The feature that stands out on this site is an exposed tryptophan, with proline and phenylalanine on one side and a cluster of arginines, a histidine and a lysine on the other. The target is an NlpC/P60 domain-containing protein from Coriobacteriales, and the binder is an antibody Fv. All the structures and outcomes here are computed, not measured: a structure prediction model scores the interface, and that score decides how each change is judged.

Target: MADSPRAEDAPDPETERLRRLEVLLARRGLPMRRLATGRGHVPEELASASRDQRSLVVHAKGFPWPGPNGCAAWVEGVFQWFGLGLERGDARALYERHCTLTDPGDLRVGMIVAVPRCPASPQAARHGHVGIYVGDGMVMDSADHGVRTVPLALWYGAYGAWEQPRWGWMRGVALA

Starting binder, heavy chain then light chain: VH: EVQLVESGGGLVQPGGSLRLSCAASGFTIRGGLIHWVRQAPGKGLEWVGWIIPNLGMKDYADSVKGRFTISADTSKNTAYLQMNSLRAEDTAVYYCARGDQYLSYWGQGTLVTVSS VL: DIQMTQSPSSLSASVGDRVTITCRASQDISSLLAWYQQKPGKAPKLLIYSADDLESGVPSRFSGSGSGTDFTLTISSLQPEDFATYYCQQSAWARLTFGQGTKVEIK

Predicted complex (target, then binder):
Amino acid sequence: MADSPRAEDAPDPETERLRRLEVLLARRGLPMRRLATGRGHVPEELASASRDQRSLVVHAKGFPWPGPNGCAAWVEGVFQWFGLGLERGDARALYERHCTLTDPGDLRVGMIVAVPRCPASPQAARHGHVGIYVGDGMVMDSADHGVRTVPLALWYGAYGAWEQPRWGWMRGVALA
Amino acid sequence: EVQLVESGGGLVQPGGSLRLSCAASGFTIRGGLIHWVRQAPGKGLEWVGWIIPNLGMKDYADSVKGRFTISADTSKNTAYLQMNSLRAEDTAVYYCARGDQYLSYWGQGTLVTVSS
Amino acid sequence: DIQMTQSPSSLSASVGDRVTITCRASQDISSLLAWYQQKPGKAPKLLIYSADDLESGVPSRFSGSGSGTDFTLTISSLQPEDFATYYCQQSAWARLTFGQGTKVEIK
């Protein structure tokens, strides 16, 4: 659970992490980009993902905002709706249980992306922050004013100041 | 064996209130997701709402939002549908159903008739 | 909300016929669609989940297909016990919606 990323919350050392991320995504042939509002493009990574990966992203788009401080509840609800059963805990617990990967080359549509603590707010310092990677360099998460879709680079910079973000399959269940 | 049993249906006047119960067995509603779905006589299925008790989350169809409230008592393994400000168009058989994205288990339904 | 348009609203067919029922979503729902069968006086019964996966115990003459916005339920050889009303339901968004139903009558 955390606020939207802001410039004050994204320390300067994150520029180097963002450059490493850009290089590693380029190795996958998936350069970082924002969805082009009004261009009519379907993101290529998401469009070519497996049926389960695309279905999870559709669930994320249609699952309601749980209110503020609900980043983990939102992720847990999306995956319960998807059929993986209830995984209960805060973002730190999800990070510790399911997130072992740090290489952007291993990141796949439908993995959760998490930190166990971050400086974004007192709640995030205690409980961490978590979102879902939805392809094409974008993360969906629950923030104080709703569910949002933000570039992974901005997410990584905003939440990765204290701990390196990790990713993994919820409950170890690969969707691809 | 998963079972769902609805109760509490009956005849009520417009503007009245009624509470339906959905008693679950064979699974624990604490970790589940319970839907309410209704069907007016001779008509199709209409989703009413759901609850995820463990996350404290619920949602409702626009047609009932503000008038109906879903709740759960996990100690009794029972979900409830509180219906207020009832209207004639709320007349239906009300089902509770268990399932995540697919409704695999349904109760037999309880009839609510809203008539003067 | 995602609107589901089901057609036809009713049909008549003979035992042994191939029956096709269609369902269209107002937006992309991936493969997140279920089909239900309902007989008079009974609760609906799940037949197909994930657009094309058969629920346990459902006869193999039932099949589903489609993804995105266009979906089809097929009964390859209609049997007398298949007289019922069939509903599609999108499960993509948590605010569920159903098609209007298709009543299948045997000639």

Numbering simply runs along each chain as shown. The tryptophan is target W81. In the starting model, heavy-chain L33, H35 and W50 lie against it, W50 also reaches target F63 and P64, and heavy-chain Q101 bonds to target H59 and to the backbone around W81 and F82. On the light chain, D52 and D53 pair with target R51, while A94 and L96 cover another part of W81. Each variant below is compared with the baseline, meaning the best design so far.

The first variant carries heavy-chain L33F and S104A plus light-chain S30D. It is predicted to strengthen binding, so it becomes the baseline. Heavy-chain L33 in CDR-H1 touches only target W81, whereas F33 reaches F63, Q80 and W81. Light-chain S30 in CDR-L1 hydrogen-bonds to target S55; D30 instead forms a salt bridge with R54. Heavy-chain S104 has no steady target contact before or after. A plausible reason for the gain is that an aromatic ring and an acid suit a surface that is part aromatic, part basic, but the mutations arrive together and can't be credited separately.

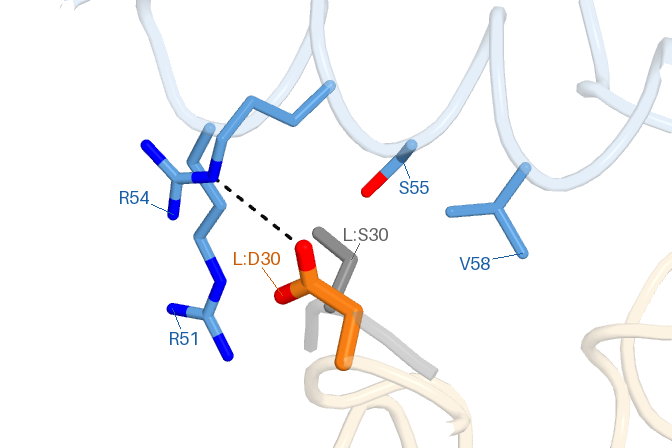
Light-chain S30D, with the old side chain in gray, the new one in orange and target R51, R54, S55 and V58 in blue. Here and below, any dashes link polar atoms that lie close in one sampled model; the description keeps to bonds found in a majority of the models.

Next come heavy-chain D100R and light-chain A92G. Computed binding goes down, and the baseline stays. In the baseline, heavy-chain D100 in CDR-H3 hydrogen-bonds to target Q80 and rests on W81. R100 bonds to the backbone of W81 and F82 and also touches G83, so on its own account it looks well placed. The losses are around it: heavy-chain Q101 gives up H59 and its bond to the F82 backbone, and light-chain D30 loses its salt bridge with R54. Perhaps the much larger side chain disturbs its neighbors. Light-chain A92 sits at the edge of the interface, and glycine changes little there.

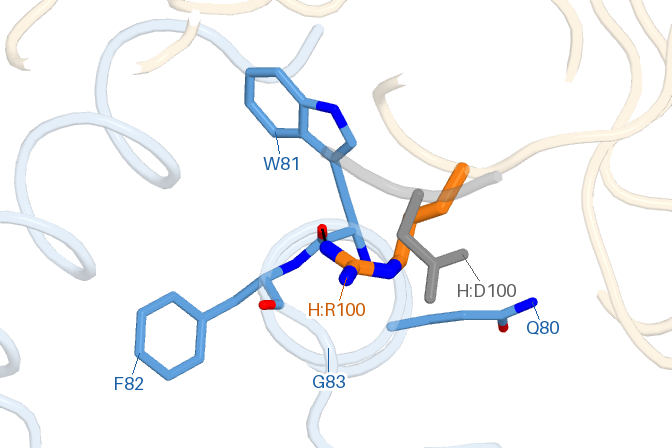
Heavy-chain D100R beside target Q80, W81, F82 and G83.

Another variant pairs heavy-chain F33D with light-chain L32N. The modelled interface deteriorates badly, and the baseline is kept. Heavy-chain F33 covers target F63, Q80 and W81; D33 is left with a marginal contact to Q80. Light-chain L32 in CDR-L1 touches target S55, V58 and H59, while N32 gains a hydrogen bond to S55, keeps H59 and loses V58. The likeliest problem is a small charged group where an aromatic ring had covered greasy surface, though the light-chain mutation may contribute.

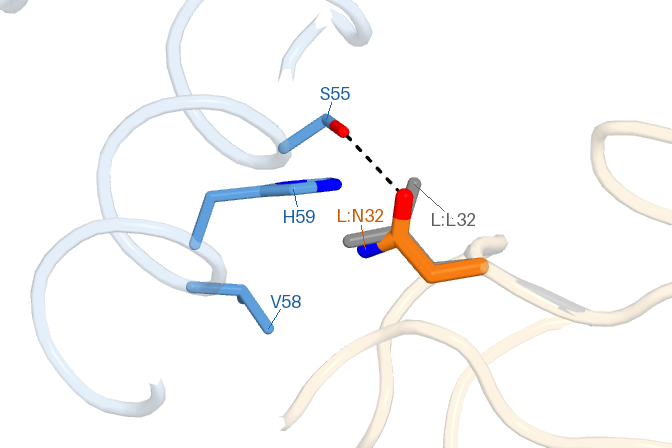
Light-chain L32N near target S55, V58 and H59, with the old binder laid onto the new pose.

Heavy-chain H35M and M57F are tried together. Predicted binding is essentially unchanged, so the baseline stays. H35, deep in CDR-H1, has no steady target contact in this baseline, and M35 settles against target W81. In CDR-H2, M57 touches F63 and P66, and F57 adds P64. Against that, heavy-chain I52 loses F63 and light-chain W93 loses K61. Swapping one greasy side chain for another at 57 seems tolerable here, and the gains and losses may roughly cancel.

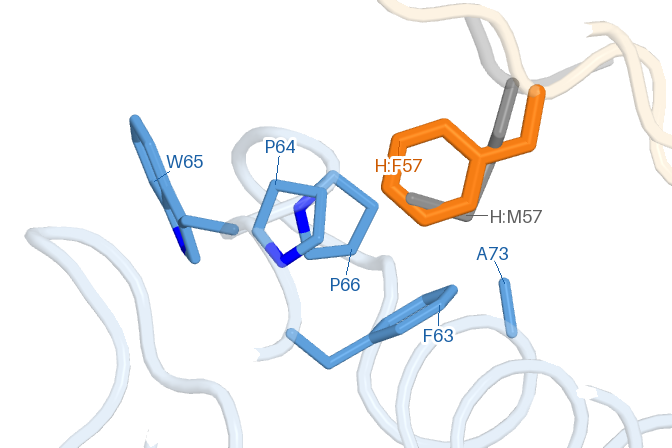
Heavy-chain M57F among target F63, P64, W65, P66 and A73.

Heavy-chain D100T is a single mutation. It is predicted to weaken binding, and the baseline is unchanged. T100 still lies against target W81, but the hydrogen bond from D100 to Q80 is gone. Light-chain S91 picks up a contact with W81, evidently not enough to compensate. Because nothing else changes, the drop belongs to this position, and the lost polar contact is the simplest explanation.

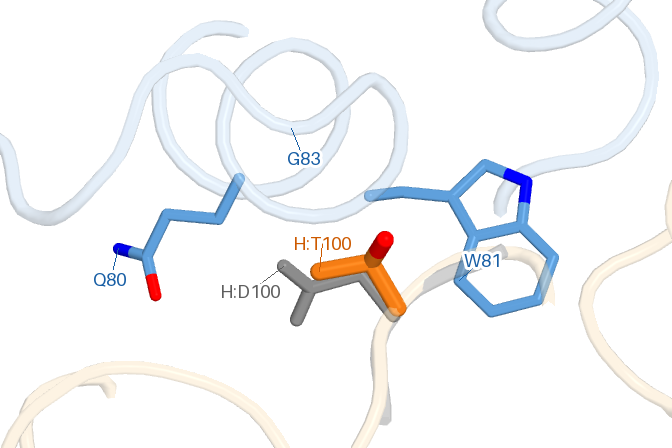
Heavy-chain D100T beside target Q80, W81 and G83.

This variant combines heavy-chain F33I and Q101Y with light-chain S31W. It is predicted to diminish binding severely, and the baseline stands. The model no longer places the binder with any confidence, so there are no new contacts to interpret. What is at stake is clear from the baseline: F33's cover over target F63, Q80 and W81, Q101's contacts with H59, W81 and F82, and light-chain S31's hydrogen bond to R51. Two of the three changes put a bulky aromatic where a smaller polar side chain was, which may crowd the interface, but no single mutation can be blamed.

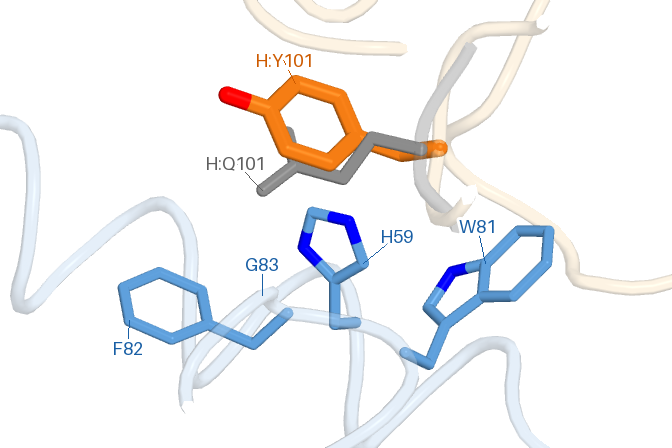
Heavy-chain Q101Y near target H59, W81, F82 and G83.

Now heavy-chain F33L and L55T go in with light-chain D52K. Computed binding drops, and the baseline holds. L33 keeps target Q80 and W81 but loses F63. In CDR-H2, L55 rests on target E76, and T55 has no steady contact. In CDR-L2, D52 makes a salt bridge with R51, and K52 makes none; the nearby backbone hydrogen bond from light-chain S50 to R51 goes too. Putting lysine opposite arginine replaces attraction with repulsion, a likely part of the loss, though the three effects can't be separated.

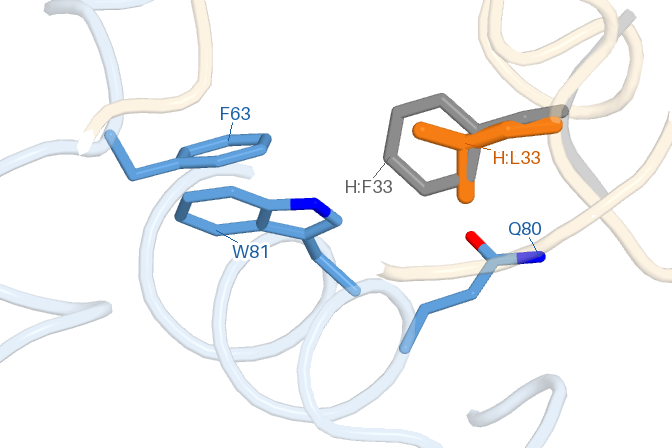
Heavy-chain F33L against target F63, Q80 and W81.

Heavy-chain Q101L is another single mutation. The modelled interface falls apart, with binding predicted to be far weaker, and the baseline remains. Q101, in the middle of CDR-H3, touches target H59, W81 and F82 and hydrogen-bonds to the F82 backbone. With leucine there, the model finds no dependable placement. Leucine is close to glutamine in size but can't hydrogen-bond through its side chain, so lost polarity is the probable cause.

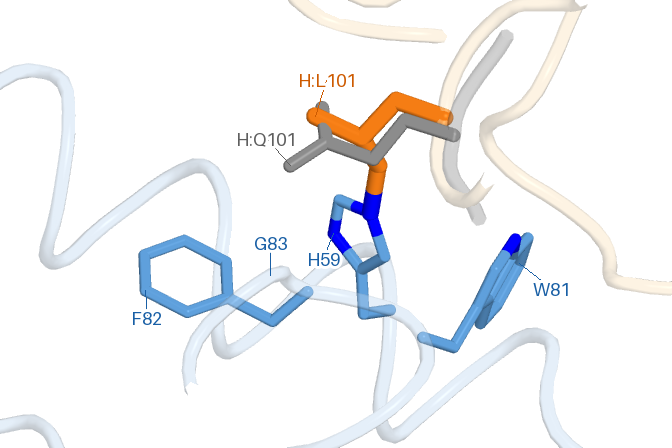
Heavy-chain Q101L near target H59, W81, F82 and G83.

Heavy-chain M57L is tested with light-chain S50Y and A92L. Predicted binding falls steeply, and the baseline is retained. Once more the binder isn't confidently placed, so the new side chains can't be read. Before the change, M57 rests on target F63 and P66, S50 offers a backbone hydrogen bond to R51, and A92 sits near V58, H59, G62 and W81 without much contact. The light-chain mutations both add bulk and may be hard to fit, but the result doesn't say which change does the damage.

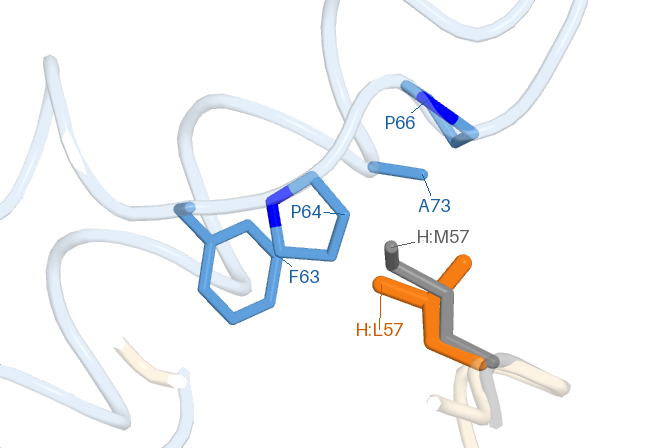
Heavy-chain M57L beside target F63, P64, P66 and A73.

The following variant has heavy-chain G31N with light-chain L32A and S91N. This one is predicted to boost binding, and it takes over as the baseline. Light-chain L32 gives up its contacts with target S55 and V58, leaving A32 only grazing H59. In CDR-L3, S91 has just marginal contact, whereas N91 hydrogen-bonds to H59 through both its backbone and its side chain. Light-chain D30 now touches V58, and heavy-chain Q101 bonds to the W81 backbone. Heavy-chain N31 has no steady contact itself. Asparagine's extra polar reach at 91 may outweigh the lost leucine, but the credit stays shared.

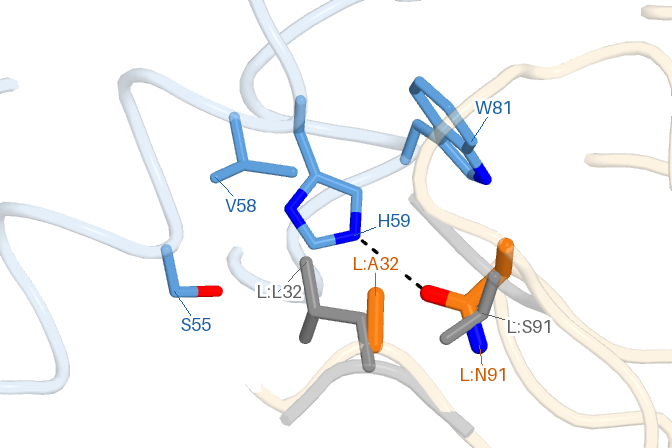
Light-chain L32A and S91N near target S55, V58, H59 and W81.

Heavy-chain F33V and L55Y are combined with light-chain S50A. The modelled interface deteriorates sharply, and the baseline is kept. V33 barely reaches target Q80 and loses W81. Y55 actually gains contacts, touching A73 and L86 and hydrogen-bonding to E76 where L55 had touched R88. A50 keeps the backbone hydrogen bond to R51, as its side chain isn't involved. Hydrogen bonds from heavy-chain N54, heavy-chain Q101 and light-chain N91 disappear. Valine is probably too small to replace the phenylalanine ring, though that remains unproven in a triple change.

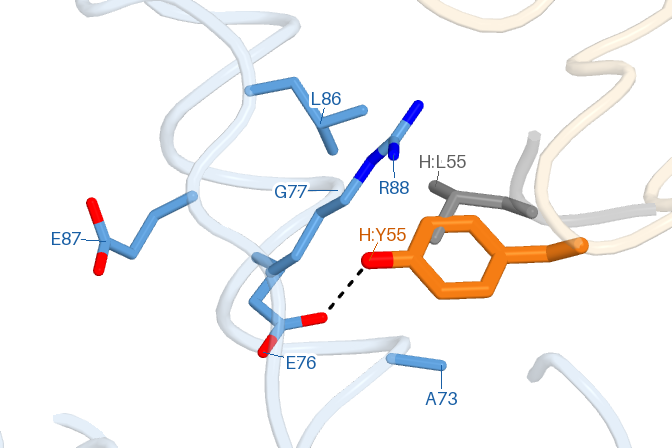
Heavy-chain L55Y among target A73, E76, G77, L86, E87 and R88.

Heavy-chain I52L stands alone. Computed binding goes up, and this is the new baseline. Oddly, the side chain itself does less: I52 rests on target F63, and L52 only skims F63 and Q80. The gains are nearby, where heavy-chain N54 hydrogen-bonds to Q80 and the backbone of N31 does the same. The altered shape of leucine may let the loop settle closer to Q80; the direct contacts don't explain the improvement.

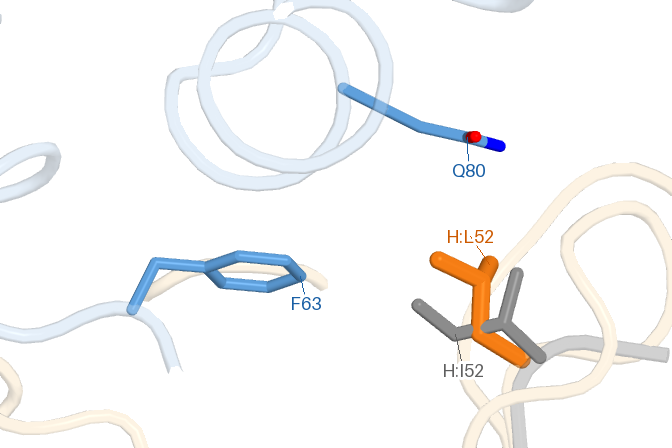
Heavy-chain I52L near target F63 and Q80.

Two neighbors in CDR-H3 change together, heavy-chain D100N and Q101N. The pair is predicted to strengthen binding and becomes the baseline. D100 touches target W81 here, having already lost its bond to Q80, and N100 adds G83. Q101 bonds to the F82 backbone; N101 keeps H59 and W81 and bonds to the W81 backbone instead, with a backbone-to-backbone bond there as well. Asparagine is shorter than glutamine but keeps the same polar group, which probably explains why 101 accepts it. How much each mutation contributes is unknown.

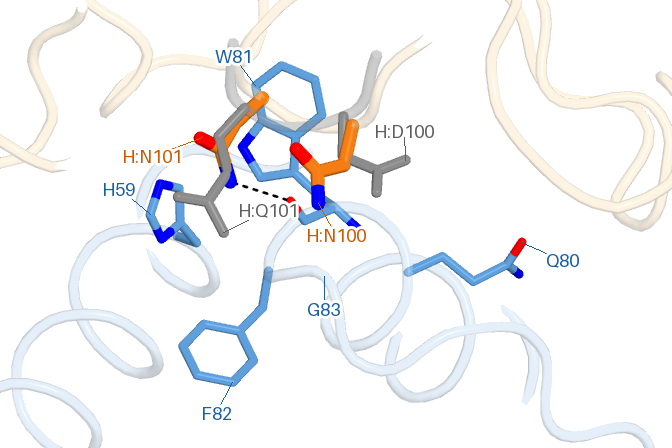
Heavy-chain D100N and Q101N beside target H59, Q80, W81, F82 and G83.

Heavy-chain H35Y, L52V and D59H make up this variant. Binding is predicted to weaken, and the baseline stays put. Y35 hydrogen-bonds to target W81, and the new heavy-chain histidine at 59 touches P64, so both look reasonable locally. V52, however, only skims Q80, where L52 had a firm contact. Heavy-chain N100 loses W81, and light-chain N91 loses its side-chain bond to target H59 and its backbone bond to W81. Valine's smaller size could be part of it, but the mutations aren't separated.

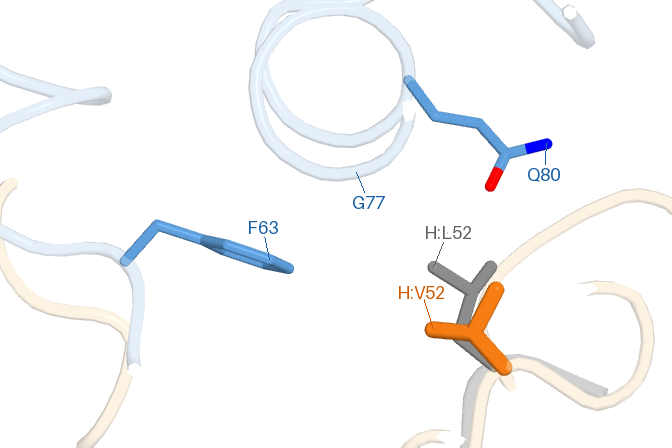
Heavy-chain L52V near target F63, G77 and Q80.

Heavy-chain D59V is joined by light-chain I29V and L96I. Computed binding holds level, so the baseline is not replaced. V59 gains contact with target P64, V29 stays at the margin near V58, and I96 rests on W81 just as L96 does. These swaps are mild, and the contacts offer no reason to expect a big shift.

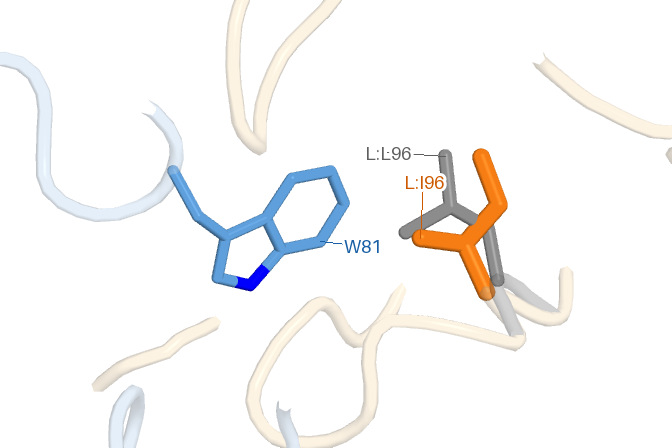
Light-chain L96I against target W81.

The best design overall is the variant with heavy-chain D100N and Q101N, built on the earlier gains. Its predicted binding is far stronger than the starting binder's, and its modelled interface is confident.

Best binder, heavy chain then light chain: VH: EVQLVESGGGLVQPGGSLRLSCAASGFTIRNGFIHWVRQAPGKGLEWVGWILPNLGMKDYADSVKGRFTISADTSKNTAYLQMNSLRAEDTAVYYCARGNNYLAYWGQGTLVTVSS VL: DIQMTQSPSSLSASVGDRVTITCRASQDIDSALAWYQQKPGKAPKLLIYSADDLESGVPSRFSGSGSGTDFTLTISSLQPEDFATYYCQQNAWARLTFGQGTKVEIK

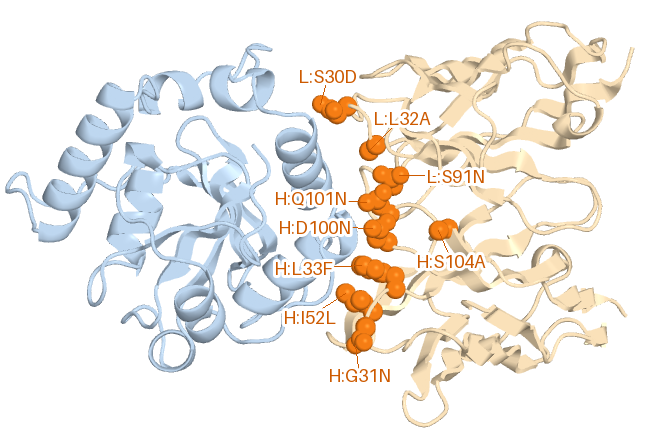
The whole final complex, with the target in pale blue, the binder in pale orange and the side chains that differ from the start as orange spheres.

So what does this target want? The predictions favor an aromatic side chain at heavy-chain 33, against target F63, Q80 and W81. Every variant that replaces F33 with leucine, isoleucine, valine or aspartate scores worse, although always alongside other mutations. Heavy-chain W50, never varied, covers F63 and P64. At heavy-chain 52, leucine beats isoleucine on its own, while valine appears only in a weaker combination. Greasy side chains suit heavy-chain 57, where phenylalanine is tolerated in a pair.

CDR-H3 needs compact polar groups. At heavy-chain 101, keep an amide that can hydrogen-bond near W81; leucine alone is predicted to be ruinous, and tyrosine appears only in a failed combination. At 100, asparagine works alongside N101, threonine alone weakens the earlier baseline, and arginine does poorly in company.

On the light chain, acids at 30 and 52 answer target R54 and R51, so avoid lysine at 52. Asparagine at 91 bonds to H59, and a medium-sized greasy residue at 96, leucine or isoleucine, covers W81. Be wary of added bulk at light-chain 31, 50 and 92: the large residues tried there appear only in combinations that fail, so the warning is reasonable but not isolated.